# Fitting a three-helix minibinder to speedy protein E4A-like

How does a small protein cover a surface that is both oily and charged? The target, speedy protein E4A-like from Boreoeutheria, presents a helix on which leucine, methionine and tryptophan lie beside lysine and arginine. Burying nonpolar groups is generally favorable, but taking water away from a charge is costly unless a partner replaces it.

All structures and binding effects described here are predicted by computation, not measured in a laboratory.

Target sequence: MSCTQSTEPTENWAVEWLLGLKMRLKKQRVSTVLPEHHKVFNRLLEDPVVKRFLAWDKQLRVSDKYLLAMVIAYLSRAGLYPWQYRRIHFFVALYLANDMEEDEEDDEPPKQAILSFLFGKDDAQRPLFDHLRLQFMRCMGWKAWVTLEECEEIQAYDPELWVWGRDRALLA

Starting binder, 84 residues: GRKSFAQILDDIEREYEQEMEYAAQLNSKQLTAWLIELAQELIAEVQAMIASPKVSEEEKAELRPILRRLQALLPALRRQQAAQ

A model of the two together, with the target as the first chain:
């Protein structure tokens, strides 16, 4: 019905829209990344299993520089103390980054490479992995977006770090 | 430990509610002036994002229609202000 000839002024609609936009933009610019998260990431890069995975991904399909910047962002969002982050957290974060960036049409989702790598021989830690995936998403407020600006700020913290050379565009 | 991302997002949602409550207390002239100022600030912010090389083309494509809508809203608010 047109019975709702709203007596609300045009300003009421505009208030909701403008404030909603303000908060949306503010949420997009939230960053929790601190120098301690870079140090955690650097320590995890020295892990032999992490090194082997990164060397295996020669086409940078699962672990390019953008996805790895997202890993740092996700580590910062989980709210753990630096010494609590372990190898499994690196792979959980990388799994989530790949899940976020996957095309719906992808027949071979890159996140499956992580599962095959970790659990192709021994899946005793699979329940912990699944639990941590949910915990990460919960701590991130179910929002896994990382803006290009945040990714570039993360990379700029230590631009000489070797992983920033993992540029998928340069392989084409 | 540290504030989680979810806790920070909750704080922003609380800020939204506080700003909605503030706007509800303004009379029509005050509200129109407040909306004009808010729209101007958002136009400047969105223009800066569209101009930034750090913002992806996907993000810019989403922002351009938002900017056009903001730019259309501002003169409408100014006409309303003049009529008050």
């Amino acid at each position: 019905m047109s019975c709702t000839q709203s007596t609300e002024p045009t300003e009421n609609w505009a208030v909701e829209w403008l404030l909603g936009l303000k908060m949306r933009l503010k949420k997009q610019r939230v960053s929790t990344v601190l120098p301690e998260h870079h140090k955690v990431f650097n320590r995890l890069l020295e892990d032999p299993v992490v090194k082997r995975f990164l060397a295996w991904d020669k086409q940078l399909r699962v672990s390019d520089k953008y996805l790895l910047a997202m890993v740092i962002a996700y580590l910062s969002r989980a709210g753990l103390y630096p010494w609590q982050y372990r190898r499994i957290h690196f792979f959980v974060a990388l799994y989530l980054a790949n899940d976020m960036e996957e095309d719906e049409e992808d027949d071979e989702p890159p996140k499956q490479a992580i599962l095959s790598f970790l659990f192709g021989k021994d899946d005793a830690q699979r329940p912990l992995f699944d639990h941590l995936r949910l915990q990460f998403m919960r701590c991130m407020g179910w929002k896994a977006w990382v803006t290009l600006e945040e990714c570039e700020e993360i990379q700029a913290y230590d631009p000489e770090l070797w992983v920033w050379g993992r540029d998928r565009a340069l392989l084409a | 430990g540290r504030k989680s991302f979810a806790q920070i997002l909750d704080d922003i949602e609380r800020e939204y509610e506080q700003e909605m409550e503030y706007a509800a207390q303004l009379n029509s002239k005050q509200l129109t002036a407040w909306l004009i100022e808010l729209a101007q600030e958002l136009i400047a912010e969105v223009q800066a994002m569209i101009a930034s090389p750090k913002v992806s083309e996907e993000e810019k494509a989403e922002l351009r229609p938002i900017l056009r809508r903001l730019q259309a809203l501002l003169p409408a608010l100014r006409r309303q202000q003049a009529a008050q």

Each variant is made from the running best and compared with it, beginning with the starting binder.

## Helix 1 and the target's charged edge

Q: Binder Phe5 rests against target Val30, Arg77 and Met140, with backbone hydrogen bonds to target Arg77 and Cys139. What comes of mutating phenylalanine 5 to proline?

A: The variant ranks about the same and is not kept. The binder shifts, Pro5 meets target Ser31, and binder Ala6 loses its backbone bond to target Cys139. New contacts, including a salt bridge from binder Glu15 to target Lys22, may compensate.

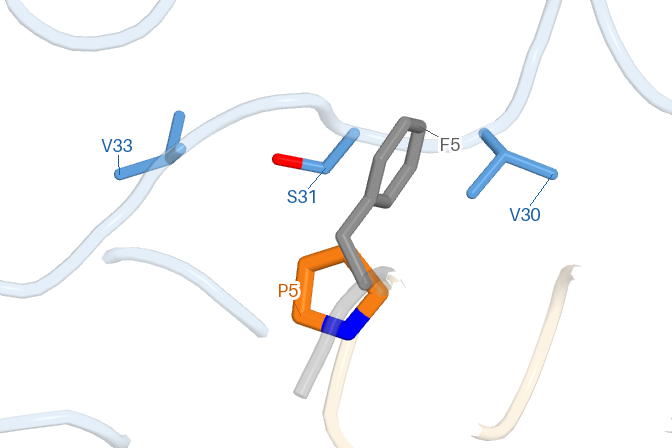
Phenylalanine 5 (gray) to proline (orange), with the old binder laid onto the new pose and target Val30, Ser31 and Val33 in blue. Here and below, any dashes link polar atoms that lie close in one sampled model; the discussion ignores those that don't recur across predictions.

Q: Binder Glu15 touches target Met23 and forms a salt bridge with target Lys26. How does glutamate 15 to leucine fare?

A: The ranking hardly moves, so glutamate stays. Leucine lies against both target residues, and nonpolar contact with methionine and the lysine's carbon chain plausibly offsets the lost charge pair.

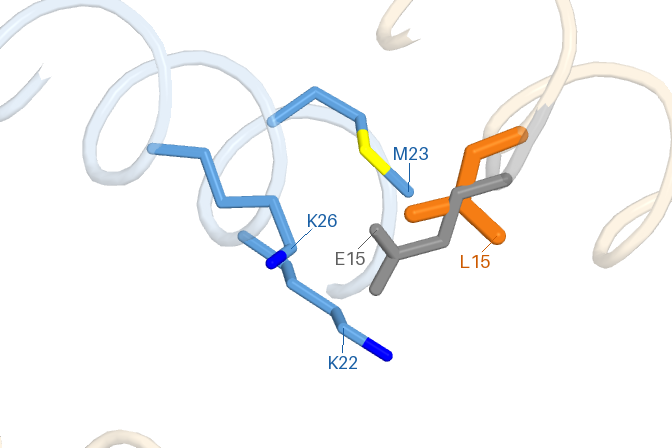
Glutamate 15 to leucine, beside target Lys22, Met23 and Lys26.

## Along the target helix

Q: Binder Leu63, in helix 3, only grazes target Leu25. What does leucine 63 to tyrosine do?

A: It ranks level with the running best and is set aside. Tyrosine reaches target Leu25 and Gln28, hydrogen bonding to the latter. That bond may merely replace one with water.

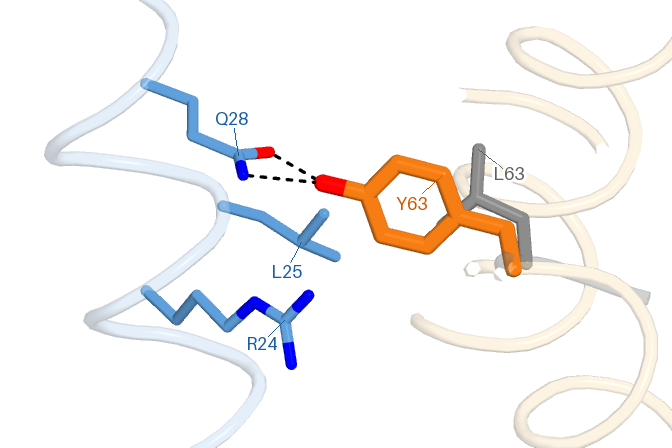
Leucine 63 to tyrosine, with target Arg24, Leu25 and Gln28.

Q: Farther along helix 3, binder Leu70 sits against target Trp17 and Leu21. What follows from leucine 70 to histidine?

A: The variant ranks far worse and is dropped. Its placement on the target is too uncertain to describe contacts. A reasonable inference is that histidine's polar ring is costly to bury against these hydrophobic side chains.

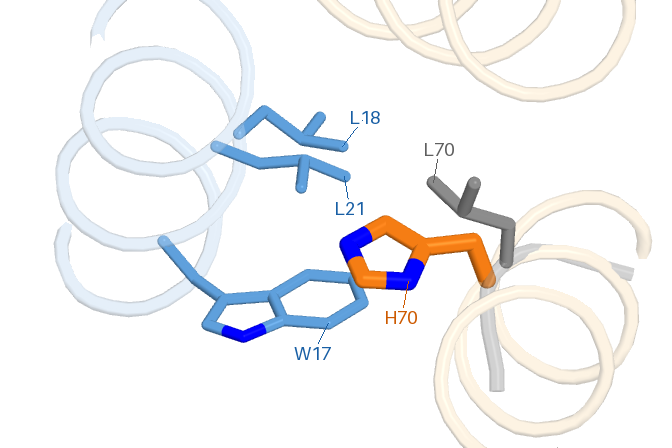
Leucine 70 to histidine, with the variant laid onto the earlier pose near target Trp17, Leu18 and Leu21.

Q: In helix 1, binder Ile12 nestles among target Met23, Lys26 and Lys27. Where does isoleucine 12 to methionine rank?

A: It is inferior by the score, so isoleucine remains. Methionine keeps those partners and adds target Val30. Meanwhile binder Phe5 gains target Thr32 but loses target Arg77 and its backbone bonds. The longer, more flexible side chain may disturb the seating of helix 1.

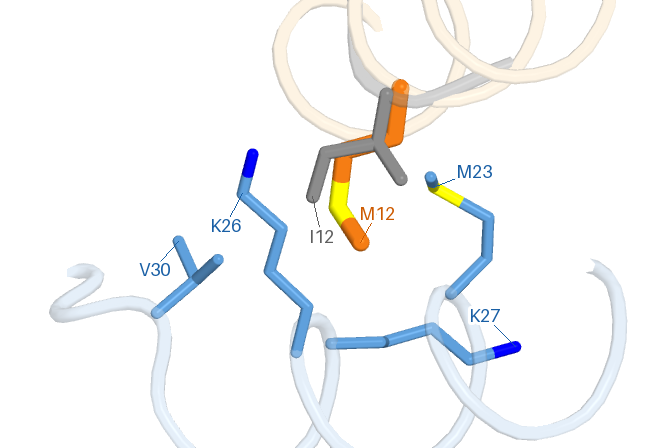
Isoleucine 12 to methionine, with the old binder laid onto the new pose beside target Met23, Lys26, Lys27 and Val30.

Q: Binder Ile66, in helix 3, contacts target Leu21. What is the effect of isoleucine 66 to valine?

A: There is little difference, and the running best stands. Valine still reaches target Leu21, suggesting that the extra carbon is dispensable. Elsewhere, binder Glu62 loses its salt bridge to target Arg24, while the backbone of binder Gly1 gains a hydrogen bond to target Tyr81.

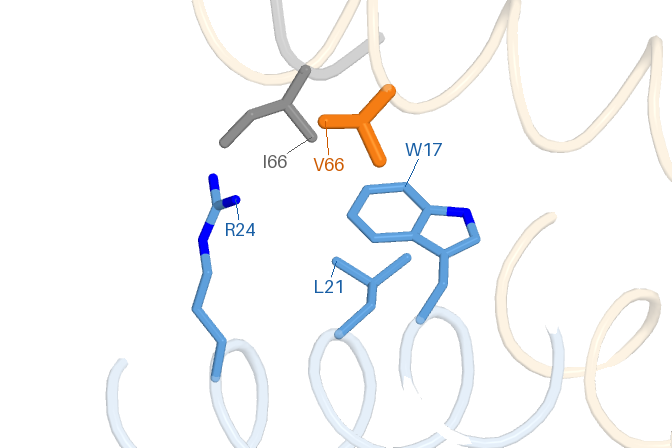
Isoleucine 66 to valine, with target Trp17, Leu21 and Arg24.

## Toward either end of helix 1

Q: Binder Glu19 lies against target Leu19 and pairs with the charge of target Lys22. How does glutamate 19 to aspartate compare?

A: It ranks better and becomes the running best. Aspartate preserves both interactions, while target Met23 trades contact with binder Glu15 for binder Glu13. Perhaps the shorter side chain gives up less freedom in forming the salt bridge, though the contacts do not settle the cause.

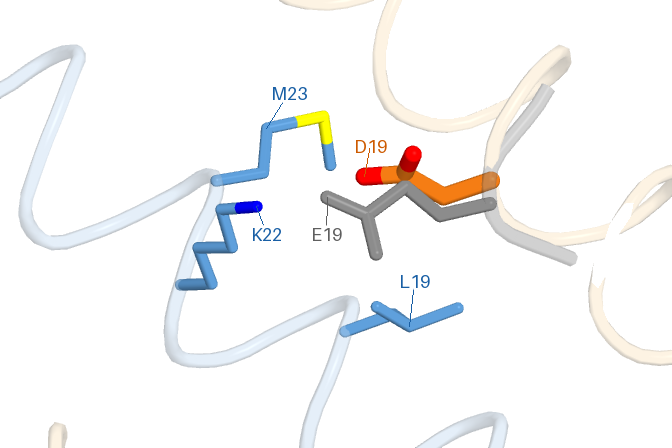
Glutamate 19 to aspartate, beside target Leu19, Lys22 and Met23.

Q: Binder Ala6 touches target Cys139 and shares a backbone hydrogen bond with it. What happens with alanine 6 to valine?

A: This variant is far superior by the score, and Val6 joins Asp19 in the running best. Valine loses the hydrogen bond and only brushes target Arg138, Cys139, Met140 and Gly141. The contacts do not explain so large a gain.

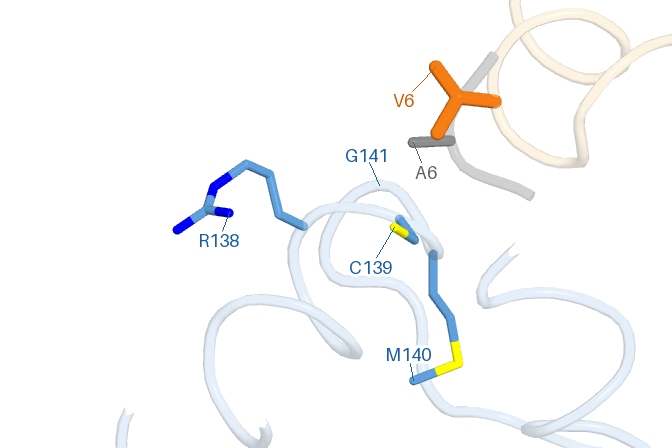
Alanine 6 to valine, with target Arg138, Cys139, Met140 and Gly141.

## The two ends of the target helix

Q: Binder Leu73, in helix 3, covers target Trp17 and Leu18. What does leucine 73 to phenylalanine bring?

A: The ranking is much the same, and leucine is retained. The ring keeps target Leu18 but exchanges target Trp17 for Ala14, apparently an even trade. Binder Glu62 also gains a salt bridge to target Arg24.

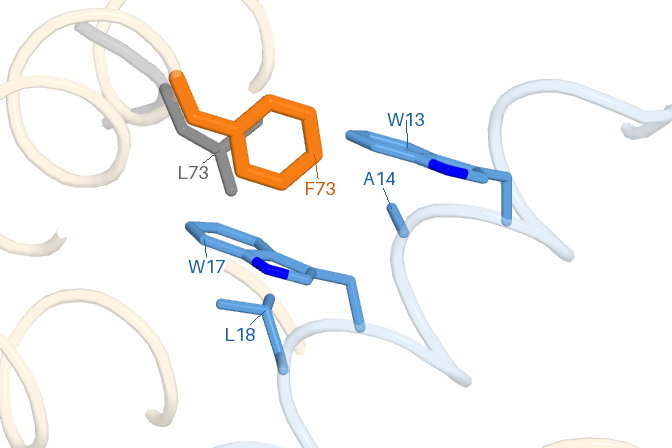
Leucine 73 to phenylalanine, near target Trp13, Ala14, Trp17 and Leu18.

Q: Binder Ile8 meets target Val30, in the loop just past the target helix. How does isoleucine 8 to methionine turn out?

A: It roughly ties with the running best and is not carried forward. Methionine spans target Val30 and Thr32, and binder Leu9 and Glu45 pick up target Val30 and Leu25, respectively. The added contact may only repay the cost of ordering a flexible side chain.

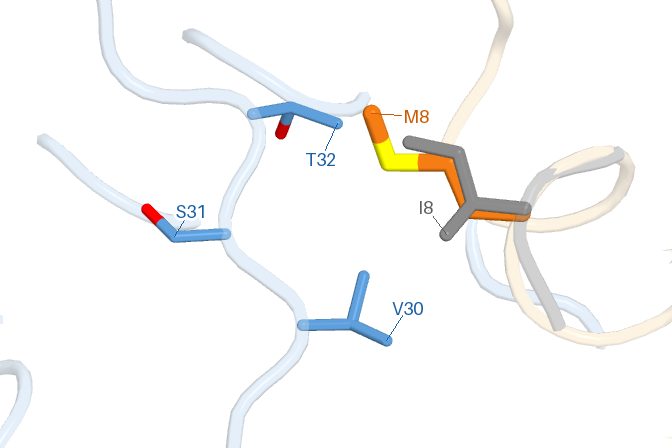
Isoleucine 8 to methionine, beside target Val30, Ser31 and Thr32.

## The target-facing side of helix 1

Q: In the running best, the only partner of binder Glu15 is target Lys26, through a salt bridge. What results from glutamate 15 to tyrosine?

A: The variant ranks far worse and is discarded. Tyrosine scarcely reaches the lysine, binder Arg2 leaves target Leu34, and binder Lys54 loses its backbone bond to target Glu149. The likely problem is giving up a charge pair with no packing in return.

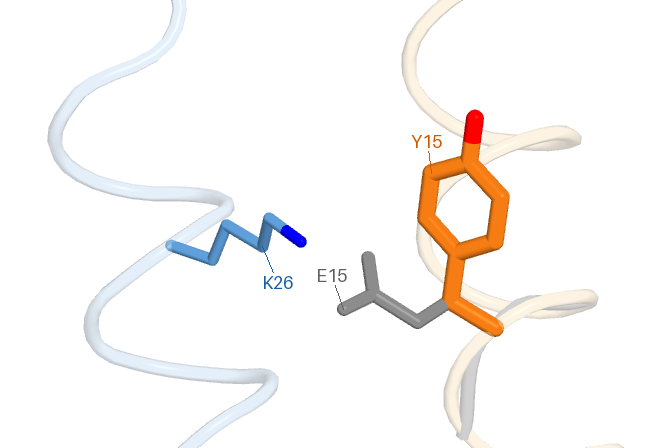
Glutamate 15 to tyrosine, with the old binder laid onto the new pose near target Lys26.

Q: Binder Phe5 now lies among target Val30, Thr32, Arg77 and Met140. Where does phenylalanine 5 to glutamate land?

A: It is far inferior by the score, so phenylalanine stays. Glutamate finds no lasting partner, the binder shifts, and its Arg2 and Lys54 lose target Leu34 and Glu149, respectively. Since proline is tolerated here in the starting binder, charge in a largely nonpolar patch may matter more than losing the ring.

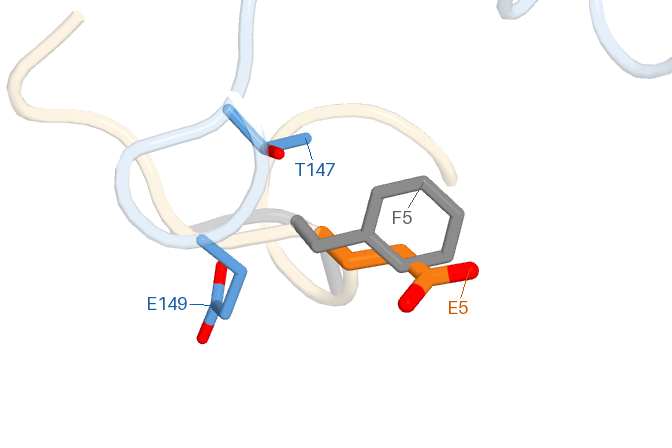
Phenylalanine 5 to glutamate, with the old binder laid onto the new pose and target Thr147 and Glu149 drawn.

Q: Binder Leu9 leans on target Lys27 and Lys143. What does leucine 9 to aspartate do between these lysines?

A: It ranks far worse and is rejected. Aspartate makes only glancing contact with target Lys27 and Thr147. The binder moves, its Phe5 leaving target Val30 and Thr32 as its Ile8 meets target Trp145. Leucine probably fits the lysines' carbon chains, which a short, charged residue with little liking for helices does poorly.

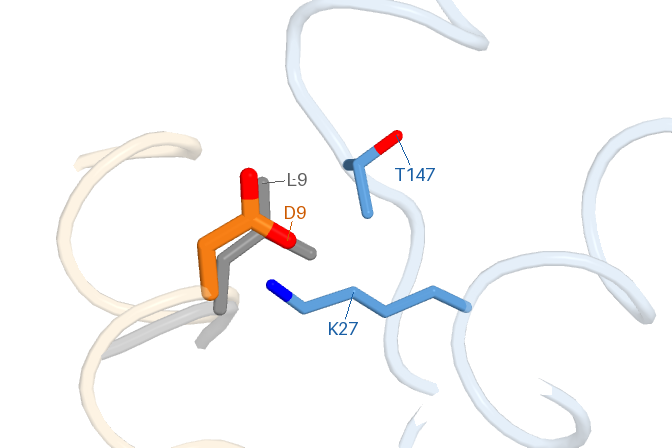
Leucine 9 to aspartate, with the old binder laid onto the new pose beside target Lys27 and Thr147.

Q: Binder Glu15 still pairs with target Lys26. How does glutamate 15 to leucine fare now that the binder carries Val6 and Asp19?

A: This time it ranks far worse, and glutamate remains. Leucine has no stable target contact. Binder Phe5 loses target Arg77 and Met140, and binder Arg2 loses target Leu34, although contacts appear elsewhere, including with target Trp145. In the starting binder, leucine reaches target Met23 and Lys26; here nothing local seems to replace the salt bridge. A mutation's effect can depend on the rest of the design.

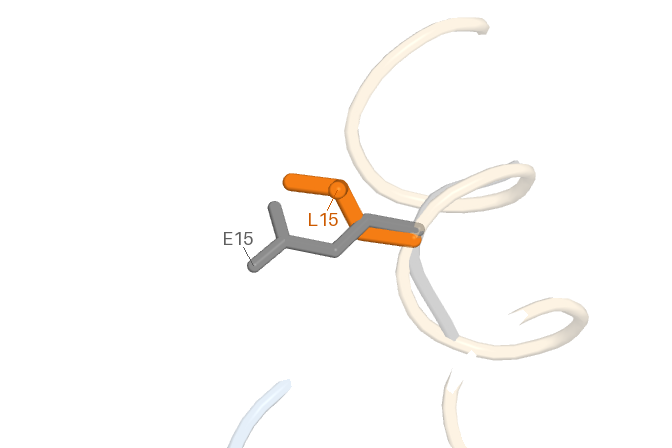
Glutamate 15 to leucine, with the old binder laid onto the new pose and no target residue close enough to draw.

Q: Binder Tyr16 lies over target Leu19, Gly20 and Met23. What comes of tyrosine 16 to tryptophan?

A: By the score it is far inferior, and tyrosine is kept. Tryptophan holds target Leu19 and Met23 but loses Gly20. Glycine leaves a shallow hollow on a helix, and the larger ring may be unable to settle into it.

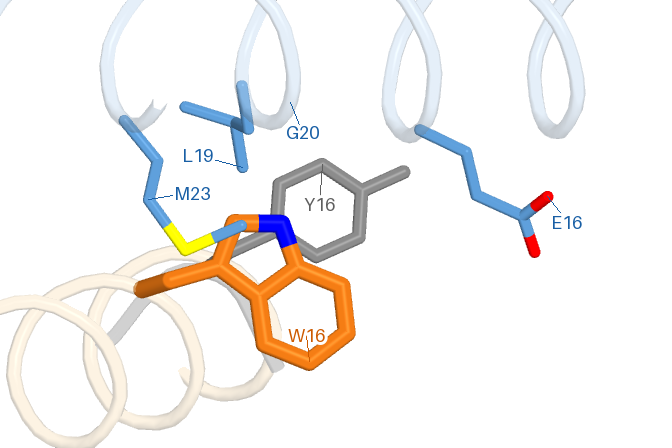
Tyrosine 16 to tryptophan, with target Glu16, Leu19, Gly20 and Met23.

## Helix 2 and the target's leucines

Q: Binder Leu38 touches target Leu18 and Leu19. How does leucine 38 to valine rank?

A: It comes out about even, leaving the running best unchanged. Valine only skims target Leu18, and binder Gln84 gains a hydrogen bond to target Glu11. Neighboring binder side chains may cover these leucines well enough.

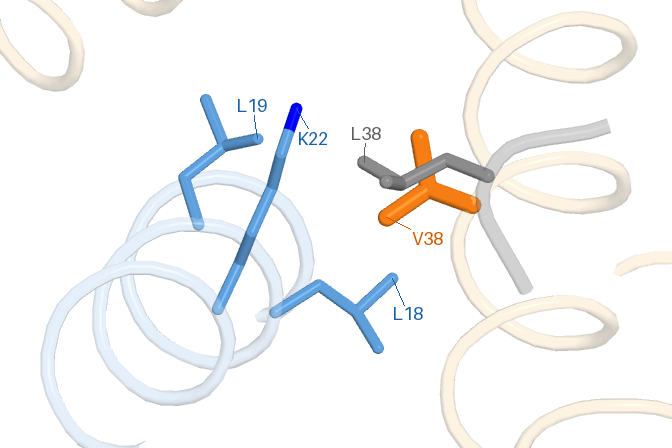
Leucine 38 to valine, near target Leu18, Leu19 and Lys22.

Q: Binder Ala39 also contacts target Leu18. What follows from alanine 39 to serine?

A: The ranking is essentially unchanged, and alanine stays. Serine has only faint contact with that leucine, while binder Glu62 gains a salt bridge to target Arg24. The small alanine contact probably contributes little.

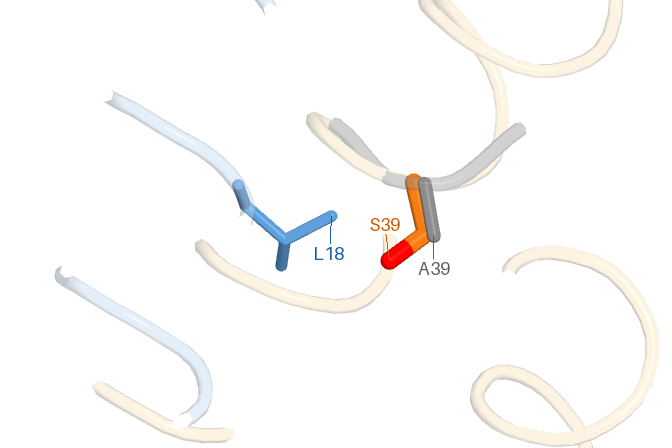
Alanine 39 to serine, beside target Leu18.

## The whole interface

The overall best design carries glutamate 19 to aspartate and alanine 6 to valine. It ranks far better than the starting binder, and its interface is predicted with confidence.

Final sequence: GRKSFVQILDDIEREYEQDMEYAAQLNSKQLTAWLIELAQELIAEVQAMIASPKVSEEEKAELRPILRRLQALLPALRRQQAAQ

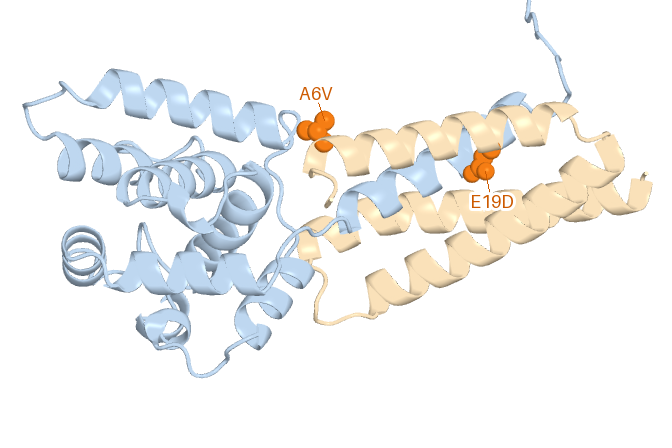
The final complex, with the target pale blue, the binder pale orange and the side chains that differ from the start as orange spheres.

What does this target want from a binder? The predictions favor a hydrophobic face fitted along the target helix. On binder helix 1, that means Phe5 against target Val30 and Met140, Leu9 and branched Ile12 along the target's lysine stems, and Tyr16 over target Gly20. On helix 3, it means nonpolar Leu70 against target Trp17 and Leu21. Helix 2 adds leucines around target Leu18.

Beside this face, the predictions favor acidic residues, with binder Glu15 paired to target Lys26 and the shorter binder Asp19 to target Lys22. They also strongly prefer valine to alanine at binder position 6, for reasons the contacts leave open.

Binder positions 8, 38, 39, 63, 66 and 73 each tolerate the one substitution tried, without gain. For predicted binding, avoid acids at binder positions 5 and 9, histidine at 70, methionine at 12, tryptophan at 16, and removing the charge at 15 when no packing replaces it. Extra contacts alone do not reliably raise a design's rank.